Designing a minibinder against phosphoglycolate phosphatase

Target, phosphoglycolate phosphatase: MNTSTKNLLSPKVVLFDWDGTLVNTDKIYKGVLAEALKEMGISNWNKEAAEKYRFHSRREALPLIFGNKWREVNDKYVDKIQKIGMHAVNPFPNALNLIEYLAEENVIMSIVSNKDSYHLREEVNYLGWSKYFHKIVGATDAPKDKPWPDPVHLALREQDIQDYNEVWFLGDSLVDMQCARSTGCMPILFGTETGAHTQMQYLRIEYLHIHDHEELVTQYKQLK

Starting binder: MSEEEKEMIEEFYELLEILIYDLQIQSYARGKPITEEEFRKSLQELWEFWLERLEKRLRRRRRR

Computed backbone of the complex, before any changes:
């Protein structure tokens, strides 16, 4: 389905998700929570909630999954992630090409992620990519996290946006698409392995679908 | 009460929860409650979507 032709405008701002969109972190962090739970002796949790909220921030998801134990689980998880270190951060092959191209075009770029803000900023700094982003908004920076509009409003606070179709929101999950739609941003879905396609069809979220960051460079060039 | 019937019922409930959550997000974002007309339209769309999935499942059973 091609929804980009109805309202696609040259962007004044591009908002990016981080994990699964600019950096490929699933392989690295896969199983870390399971290891933490095993070490804590936790064998029962709300598996339905775990599936339902897997792209939500930890402050929103973990209480629903683990109840009263959620803070202890979070502390253990954070400790294990910190021991993995920054060398695990791995950009998608063409992510930097897209970022550099948009920077050359003087497009304002910001990050909107459900990753904890301090860890998010450490990863961005580690890659040396902080210079490309006007705002780096992570979980807990705004009153609510994606899919709520609050982090988008925070990321755009210094911009005088008259038509939000001039704001592209690139992400890899239903949470990103709902957030973009609710704020009027143009939703752009990256990737092939989302469980969200049925739900996006059901919710009638119109979006541009890409599988490679270079496709977005091509789309931008065609609008100039 | 069949296993399949339970699965279809659970699916409808899950879709309804997703719809309600999405409507709450949209209401919050625009600063105005969802109107009765908007809600009724959304429910009709849910019903139609769910019926299409039910029909697909019944077709697969006949091929079995």
């Amino acid at each position: 389905m091609n929804t980009s032709t109805k309202n696609l405008l040259s962007p004044k701002v591009v908002l990016f998700d981080w994990d699964g969109t600019l950096v490929n972190t699933d392989k690295i962090y896969k199983g870390v929570l399971a290891e933490a739970l095993k070490e804590m002796g936790i064998s029962n949790w709300n598996k339905e909630a775990a599936e339902k909220y897997r792209f939500h921030s930890r402050r929103e998801a973990l209480p629903l999954i683990f109840g009263n134990k959620w803070r202890e689980v979070n502390d253990k998880y954070v400790d294990k992630i910190q021991k993995i270190g920054m060398h695990a951060v791995n950009p998608f092959p063409n992510a930097l090409n897209l970022i550099e191209y948009l920077a050359e075009e003087n497009v304002i770029m910001s990050i909107v992620s459900n990753k904890d803000s301090y860890h998010l900023r450490e990863e961005v700094n580690y890659l040396g990519w902080s210079k490309y982003f006007h705002k780096i908004v992570g979980a807990t920076d705004a009153p609510k996290d994606k899919p709520w509009p609050d982090p988008v409003h925070l990321a755009l606070r210094e911009q005088d946006i008259q038509d939000y179709n001039e704001v592209w929101f690139l992400g890899d999950s239903l949470v990103d698409m709902q957030c973009a739609r609710s704020t009027g941003c143009m939703p752009i879905l990256f990737g092939t392995e989302t469980g969200a396609h049925t739900q996006m069809q059901y919710l009638r979220i119109e979006y541009l679908h890409i599988h490679d960051h270079e496709e977005l460079v091509t789309q931008y060039k065609q609008l100039k | 009460m069949s296993e399949e019937e339970k699965e279809m019922i659970e699916e409808f409930y899950e879709l309804l929860e997703i719809l309600i959550y999405d409507l709450q997000i949209q209401s919050y974002a625009r600063g105005k409650p969802i109107t009765e007309e908007e809600f009724r339209k959304s429910l009709q769309e849910l019903w139609e979507f769910w019926l299409e999935r039910l029909e697909k499942r019944l077709r697969r059973r006949r091929r079995r």

All structures and verdicts on binding here are predictions from computer modeling, not measurements.

1. What does p.Glu17Asp do to the starting binder, our first incumbent? Glu17, in binder helix 1, forms a salt bridge with target Lys52. Prediction: computed binding is essentially unchanged. Asp17 keeps the bridge, so the shorter acid apparently serves as well.

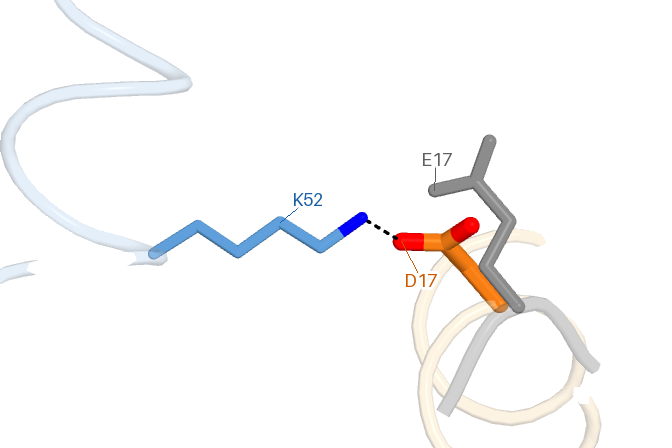
The p.Glu17Asp swap beside target Lys52, with the old side chain gray, the new one orange and target residues blue. Each close-up shows one of several predicted models, with close polar atoms joined by dashes; the text goes by what most predictions agree on, which may be fewer bonds.

2. How does p.Gln24Leu fare? Gln24, in binder helix 1, only grazes target Trp148. Prediction: the mutant ranks level with the incumbent. Leu24 also just brushes the ring, probably too lightly for its hydrophobicity to matter.

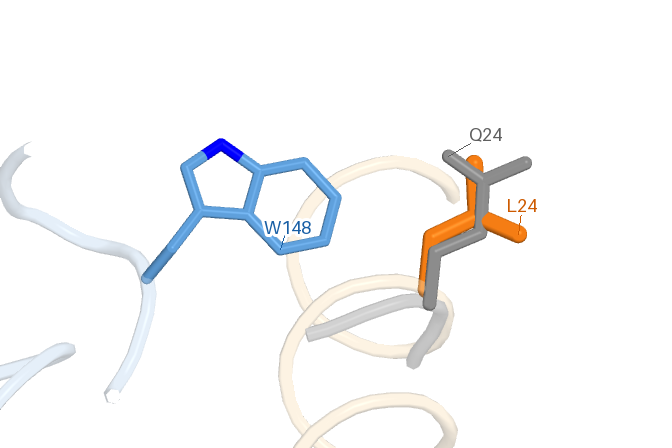
The p.Gln24Leu swap near target Trp148.

3. What follows from p.Asp22Glu? Asp22, in binder helix 1, forms a salt bridge with target Arg181, hydrogen-bonds to Gln178 and packs against Leu203. Prediction: the swap is expected to reduce affinity. Glu22 keeps the Gln178 and Leu203 contacts but loses the bridge, and binder Leu15 loses a backbone hydrogen bond to target Tyr202. The extra methylene likely misplaces the charge.

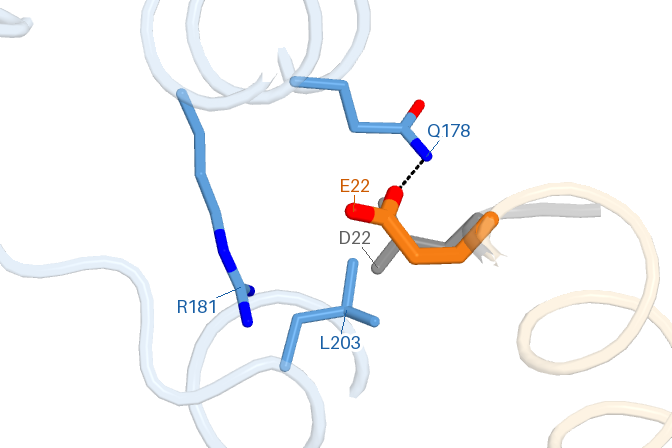
The p.Asp22Glu swap with target Gln178, Arg181 and Leu203.

4. What is the effect of p.Ile25Tyr? Ile25, in binder helix 1, rests against Pro147 and Trp148 in a target loop. Prediction: computed binding holds steady. Tyr25 keeps both contacts and reaches target Gln178, while binder Tyr21 loses its hydrogen bonds to target Glu60 and Trp148. The ring fits, but gains and losses may cancel.

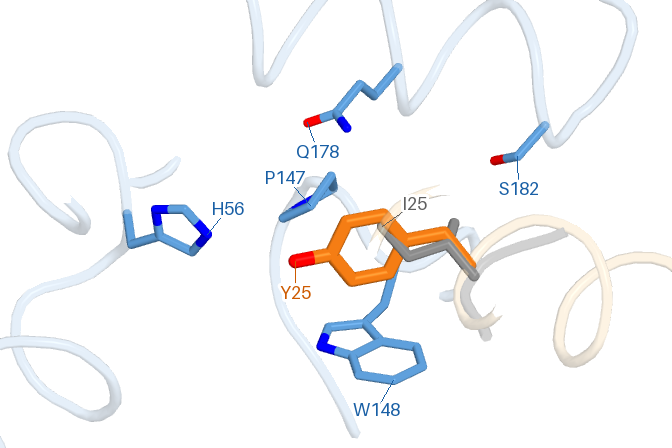
The p.Ile25Tyr swap with target His56, Pro147, Trp148, Gln178 and Ser182.

5. How does p.Ile25Lys compare? It replaces the same binder isoleucine that lies against target Pro147 and Trp148. Prediction: the mutant ranks far worse. The model finds no reliable binding arrangement, so the new contacts are unknown. A plausible reason is the cost of burying a charge against these nonpolar rings.

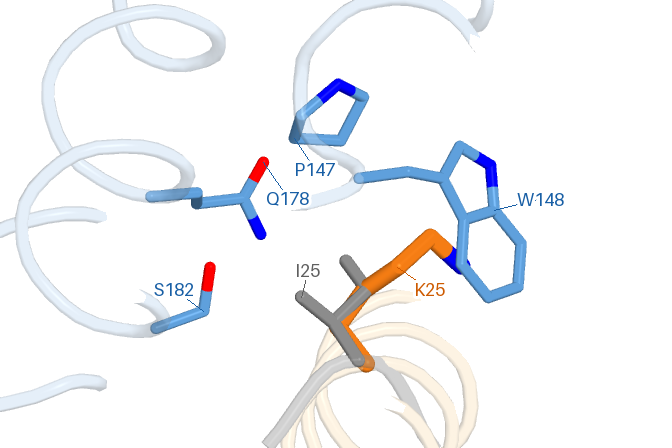
The p.Ile25Lys swap with target Pro147, Trp148, Gln178 and Ser182.

6. What happens with p.Glu17Asp + p.Ile25Ser? Binder Glu17 pairs with target Lys52, and binder Ile25 covers target Pro147 and Trp148. Prediction: computed binding goes down sharply. Asp17 retains its bridge, but Ser25 hardly reaches the loop, and binder Asp22 loses its hydrogen bond to target Gln178. Since p.Glu17Asp alone is neutral, the small, polar serine is the likely cause.

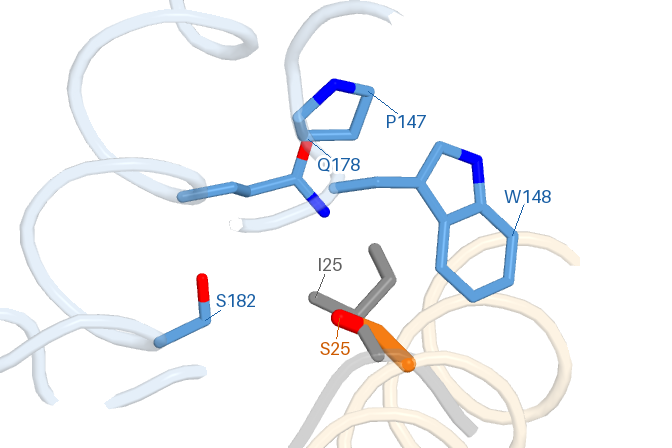
The p.Ile25Ser swap with target Pro147, Trp148, Gln178 and Ser182.

7. Where does p.Asp22Met rank? The binder's aspartate engages target Gln178, Arg181 and Leu203. Prediction: it ranks worse than the incumbent. Met22 packs against the same residues but makes neither the hydrogen bond nor the salt bridge. Together with the glutamate result, this suggests that the site needs both an acid and the right reach.

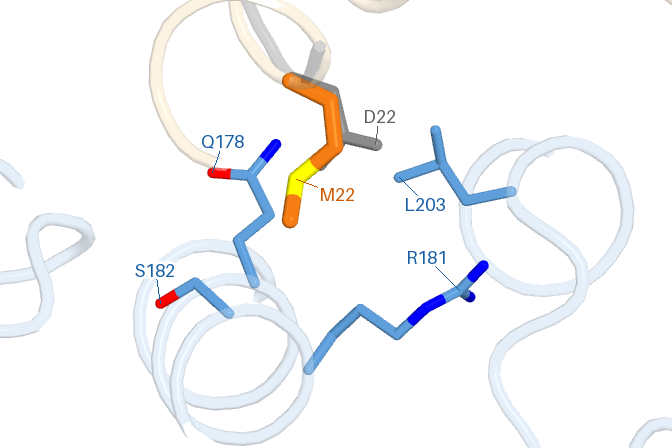
The p.Asp22Met swap with target Gln178, Arg181, Ser182 and Leu203.

8. What comes of p.Tyr21Gly + p.Ile25Met? Tyr21, in binder helix 1, hydrogen-bonds to target Glu60 and Trp148 and, like binder Ile25, packs on target Pro147 and Trp148. Prediction: the pair is computed to be unfavorable. Met25 preserves the loop packing, whereas Gly21 makes no lasting contact. Glycine may leave a gap and loosen the helix, though neither swap is tested alone.

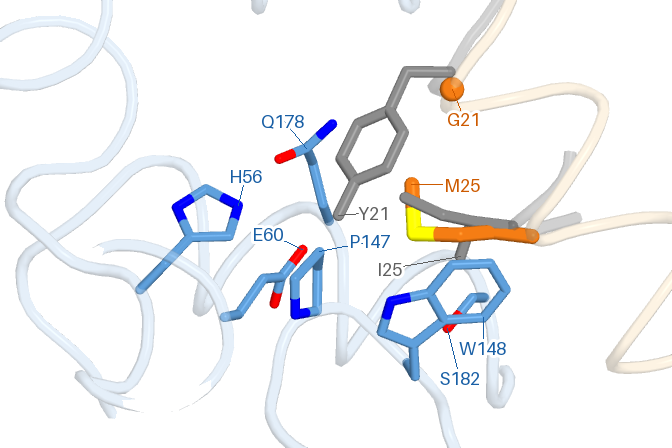
The p.Tyr21Gly + p.Ile25Met swaps with target His56, Glu60, Pro147, Trp148, Gln178 and Ser182.

9. How does p.Ile18Thr + p.Tyr21Leu turn out? In binder helix 1, Ile18 packs against target Gln199, Tyr202 and Leu203, while Tyr21 contacts target Glu60, Pro147 and Trp148. Prediction: the effect is positive, and this mutant becomes the incumbent. Thr18 keeps only Tyr202, Leu21 skims target Tyr53, His56 and Trp148, and binder Glu17 loses its salt bridge. These thinner contacts do not explain the gain, and neither swap can be credited separately.

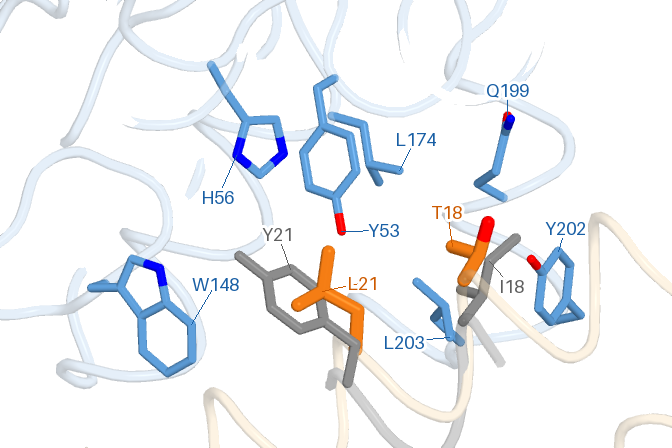
The p.Ile18Thr + p.Tyr21Leu swaps with target Tyr53, His56, Trp148, Leu174, Gln199, Tyr202 and Leu203.

10. What does p.Glu45Phe bring? Glu45, in binder helix 2, lies against target Arg204 and forms a salt bridge with it. Prediction: the swap is expected to enhance affinity and is carried forward. Phe45 packs on both Arg204 and target Tyr202, and binder Leu21 settles against target Trp148. Covering the tyrosine with a ring probably outweighs the lost charge pair, whose value surrounding water would weaken.

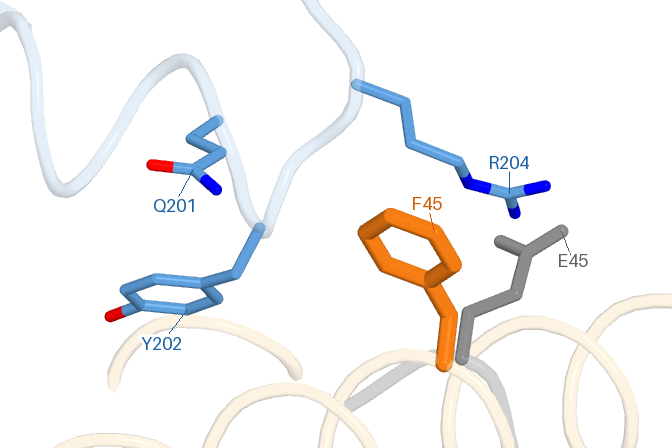
The p.Glu45Phe swap with target Gln201, Tyr202 and Arg204.

11. What is the result of p.Leu15Phe + p.Asp22Met? Leu15, in binder helix 1, packs on target Tyr202, and binder Asp22 still meets target Gln178, Arg181 and Leu203. Prediction: the effect is strongly negative. No dependable model of the complex emerges. Met22 is already unfavorable alone in the starting binder and probably contributes, but the share due to Phe15 is unknown.

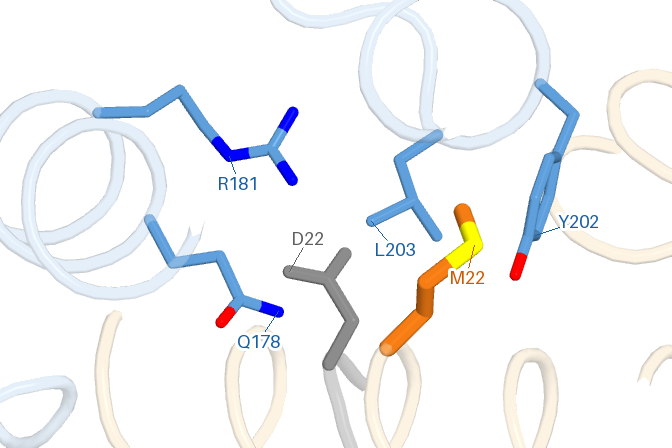
The p.Asp22Met swap, overlaid on the incumbent's pose, with target Gln178, Arg181, Tyr202 and Leu203.

12. How does the binder respond to p.Gln26Lys + p.Tyr28Ser? In its helix 1, Gln26 lightly touches target Arg181, while Tyr28 packs across target Lys144, Trp148, Pro149 and Asp150 and hydrogen-bonds to Asp150. Prediction: computed binding goes down steeply. Lys26 puts a positive charge near Arg181, and Ser28 retains only packing on Trp148 and Pro149. Repulsion, lost contact or both could be responsible.

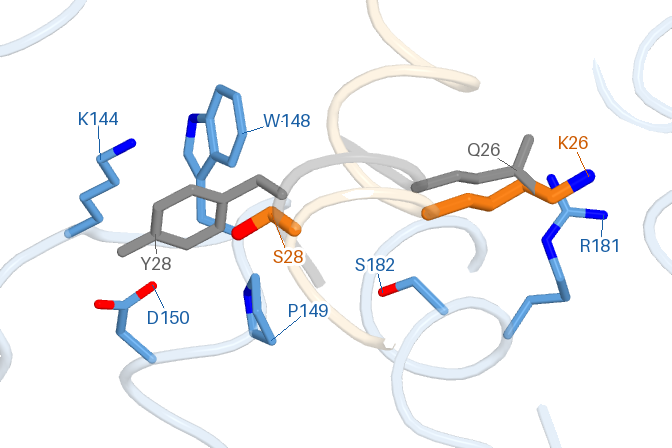
The p.Gln26Lys + p.Tyr28Ser swaps with target Lys144, Trp148, Pro149, Asp150, Arg181 and Ser182.

13. What about p.Leu46Val? Leu46, in binder helix 2, leans on target Tyr202. Prediction: the ranking stays about the same, and leucine remains. The shorter Val46 scarcely reaches the tyrosine, suggesting that this contact adds little while neighboring binder residues cover the ring.

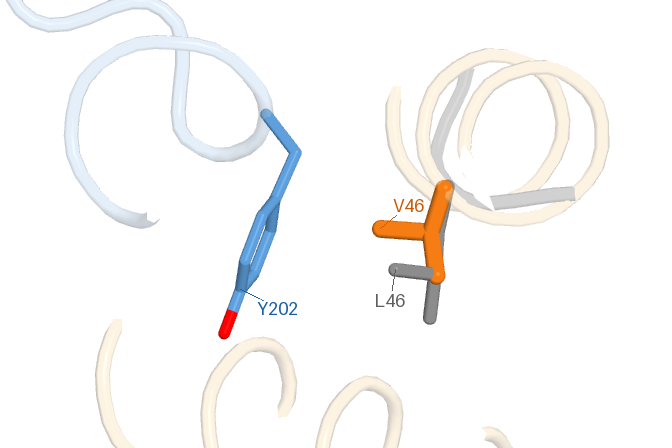
The p.Leu46Val swap beside target Tyr202.

14. Where does p.Leu15Met land? Binder Leu15 sits against target Tyr202. Prediction: the mutant ranks better and takes over as incumbent. Met15 keeps that contact, and binder Thr18 now also packs on target Leu203. The flexible, unbranched methionine may let the helix seat more snugly.

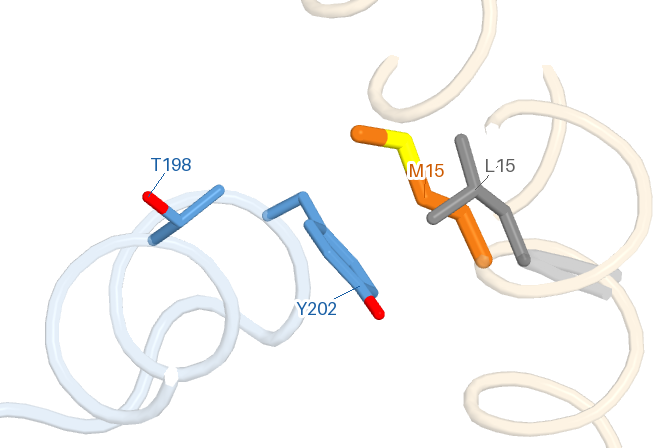
The p.Leu15Met swap with target Thr198 and Tyr202.

15. What does p.Leu19Arg do? In the incumbent, Leu19 of binder helix 1 packs against target Leu203. Prediction: the swap is computed to be unfavorable. Arg19 still touches Leu203, and binder Gln26 gains contact with target Arg181, so lost packing is not the explanation. A charged group may simply suit this hydrophobic spot poorly.

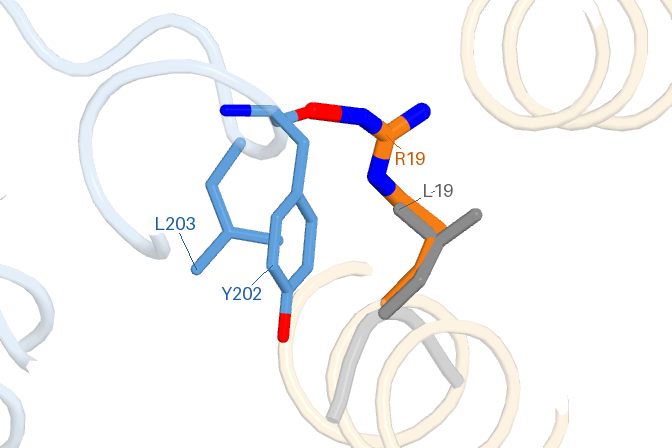
The p.Leu19Arg swap with target Tyr202 and Leu203.

16. How does p.Gln24Glu perform? Binder Gln24 remains at the fringe of target Trp148. Prediction: the effect is negligible, so glutamine stays. Glu24 makes the same glancing contact. With amide, acid and hydrocarbon all tolerated, this position appears peripheral.

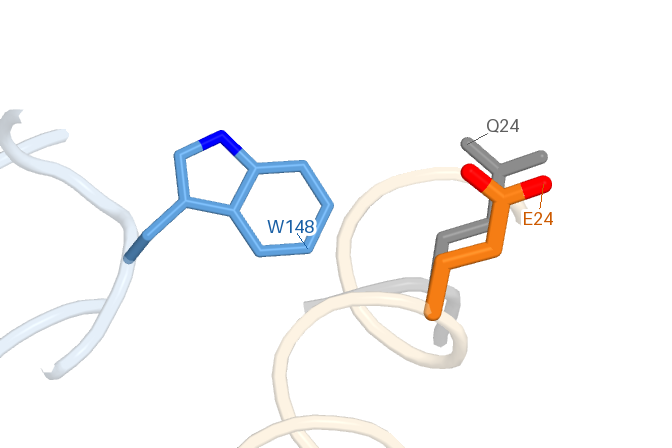
The p.Gln24Glu swap near target Trp148.

17. What follows from p.Phe45Trp? Binder Phe45 lies against target Tyr202 and Arg204. Prediction: computed binding is about even, and the incumbent stands. Trp45 keeps both contacts and adds a hydrogen bond to the backbone of target Gln201. That bond may do little more than replace one to water, leaving the two rings comparable.

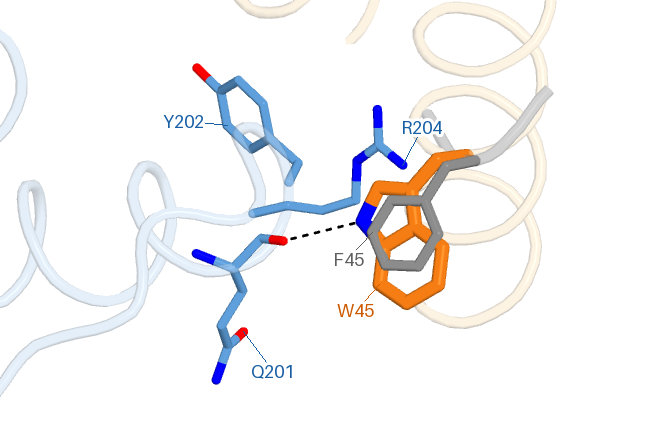
The p.Phe45Trp swap with target Gln201, Tyr202 and Arg204.

The best design is mutant 14, which carries p.Leu15Met + p.Ile18Thr + p.Tyr21Leu + p.Glu45Phe. It ranks far better than the starting binder in predicted binding, and its interface is modeled with confidence.

Final binder: MSEEEKEMIEEFYEMLETLILDLQIQSYARGKPITEEEFRKSLQFLWEFWLERLEKRLRRRRRR

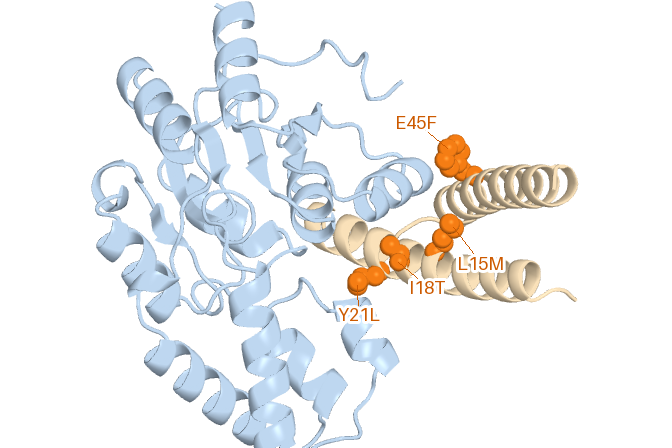
The final complex, with the target pale blue, the binder pale orange and side chains that differ from the start as orange spheres.

What does this target want from a binder? The predictions favor a short acid, Asp22, to meet target Gln178 and Arg181, with largely nonpolar packing on either side. On one side, target Pro147 and Trp148 suit a sizable uncharged residue at binder position 25, such as isoleucine or tyrosine. Binder Leu21, Tyr28 and Ala29 extend that patch, with Tyr28 also hydrogen-bonding to target Asp150.

On the other side, target Tyr202 and Leu203 are covered by binder Met15, Thr18, Leu19, Phe45, Leu46 and Phe49. Here the predictions favor methionine over leucine at 15, leucine over arginine at 19, and an aromatic ring over glutamate at 45. Thr18 and Leu21 are supported only as a pair. Binder positions 17, 24 and 46 tolerate the swaps tried.

The predictions argue against lengthening or neutralizing Asp22, against lysine or serine at 25, and against arginine at 19. Gly21, Phe15, Lys26 and Ser28 also warrant caution, although each appears only alongside another swap.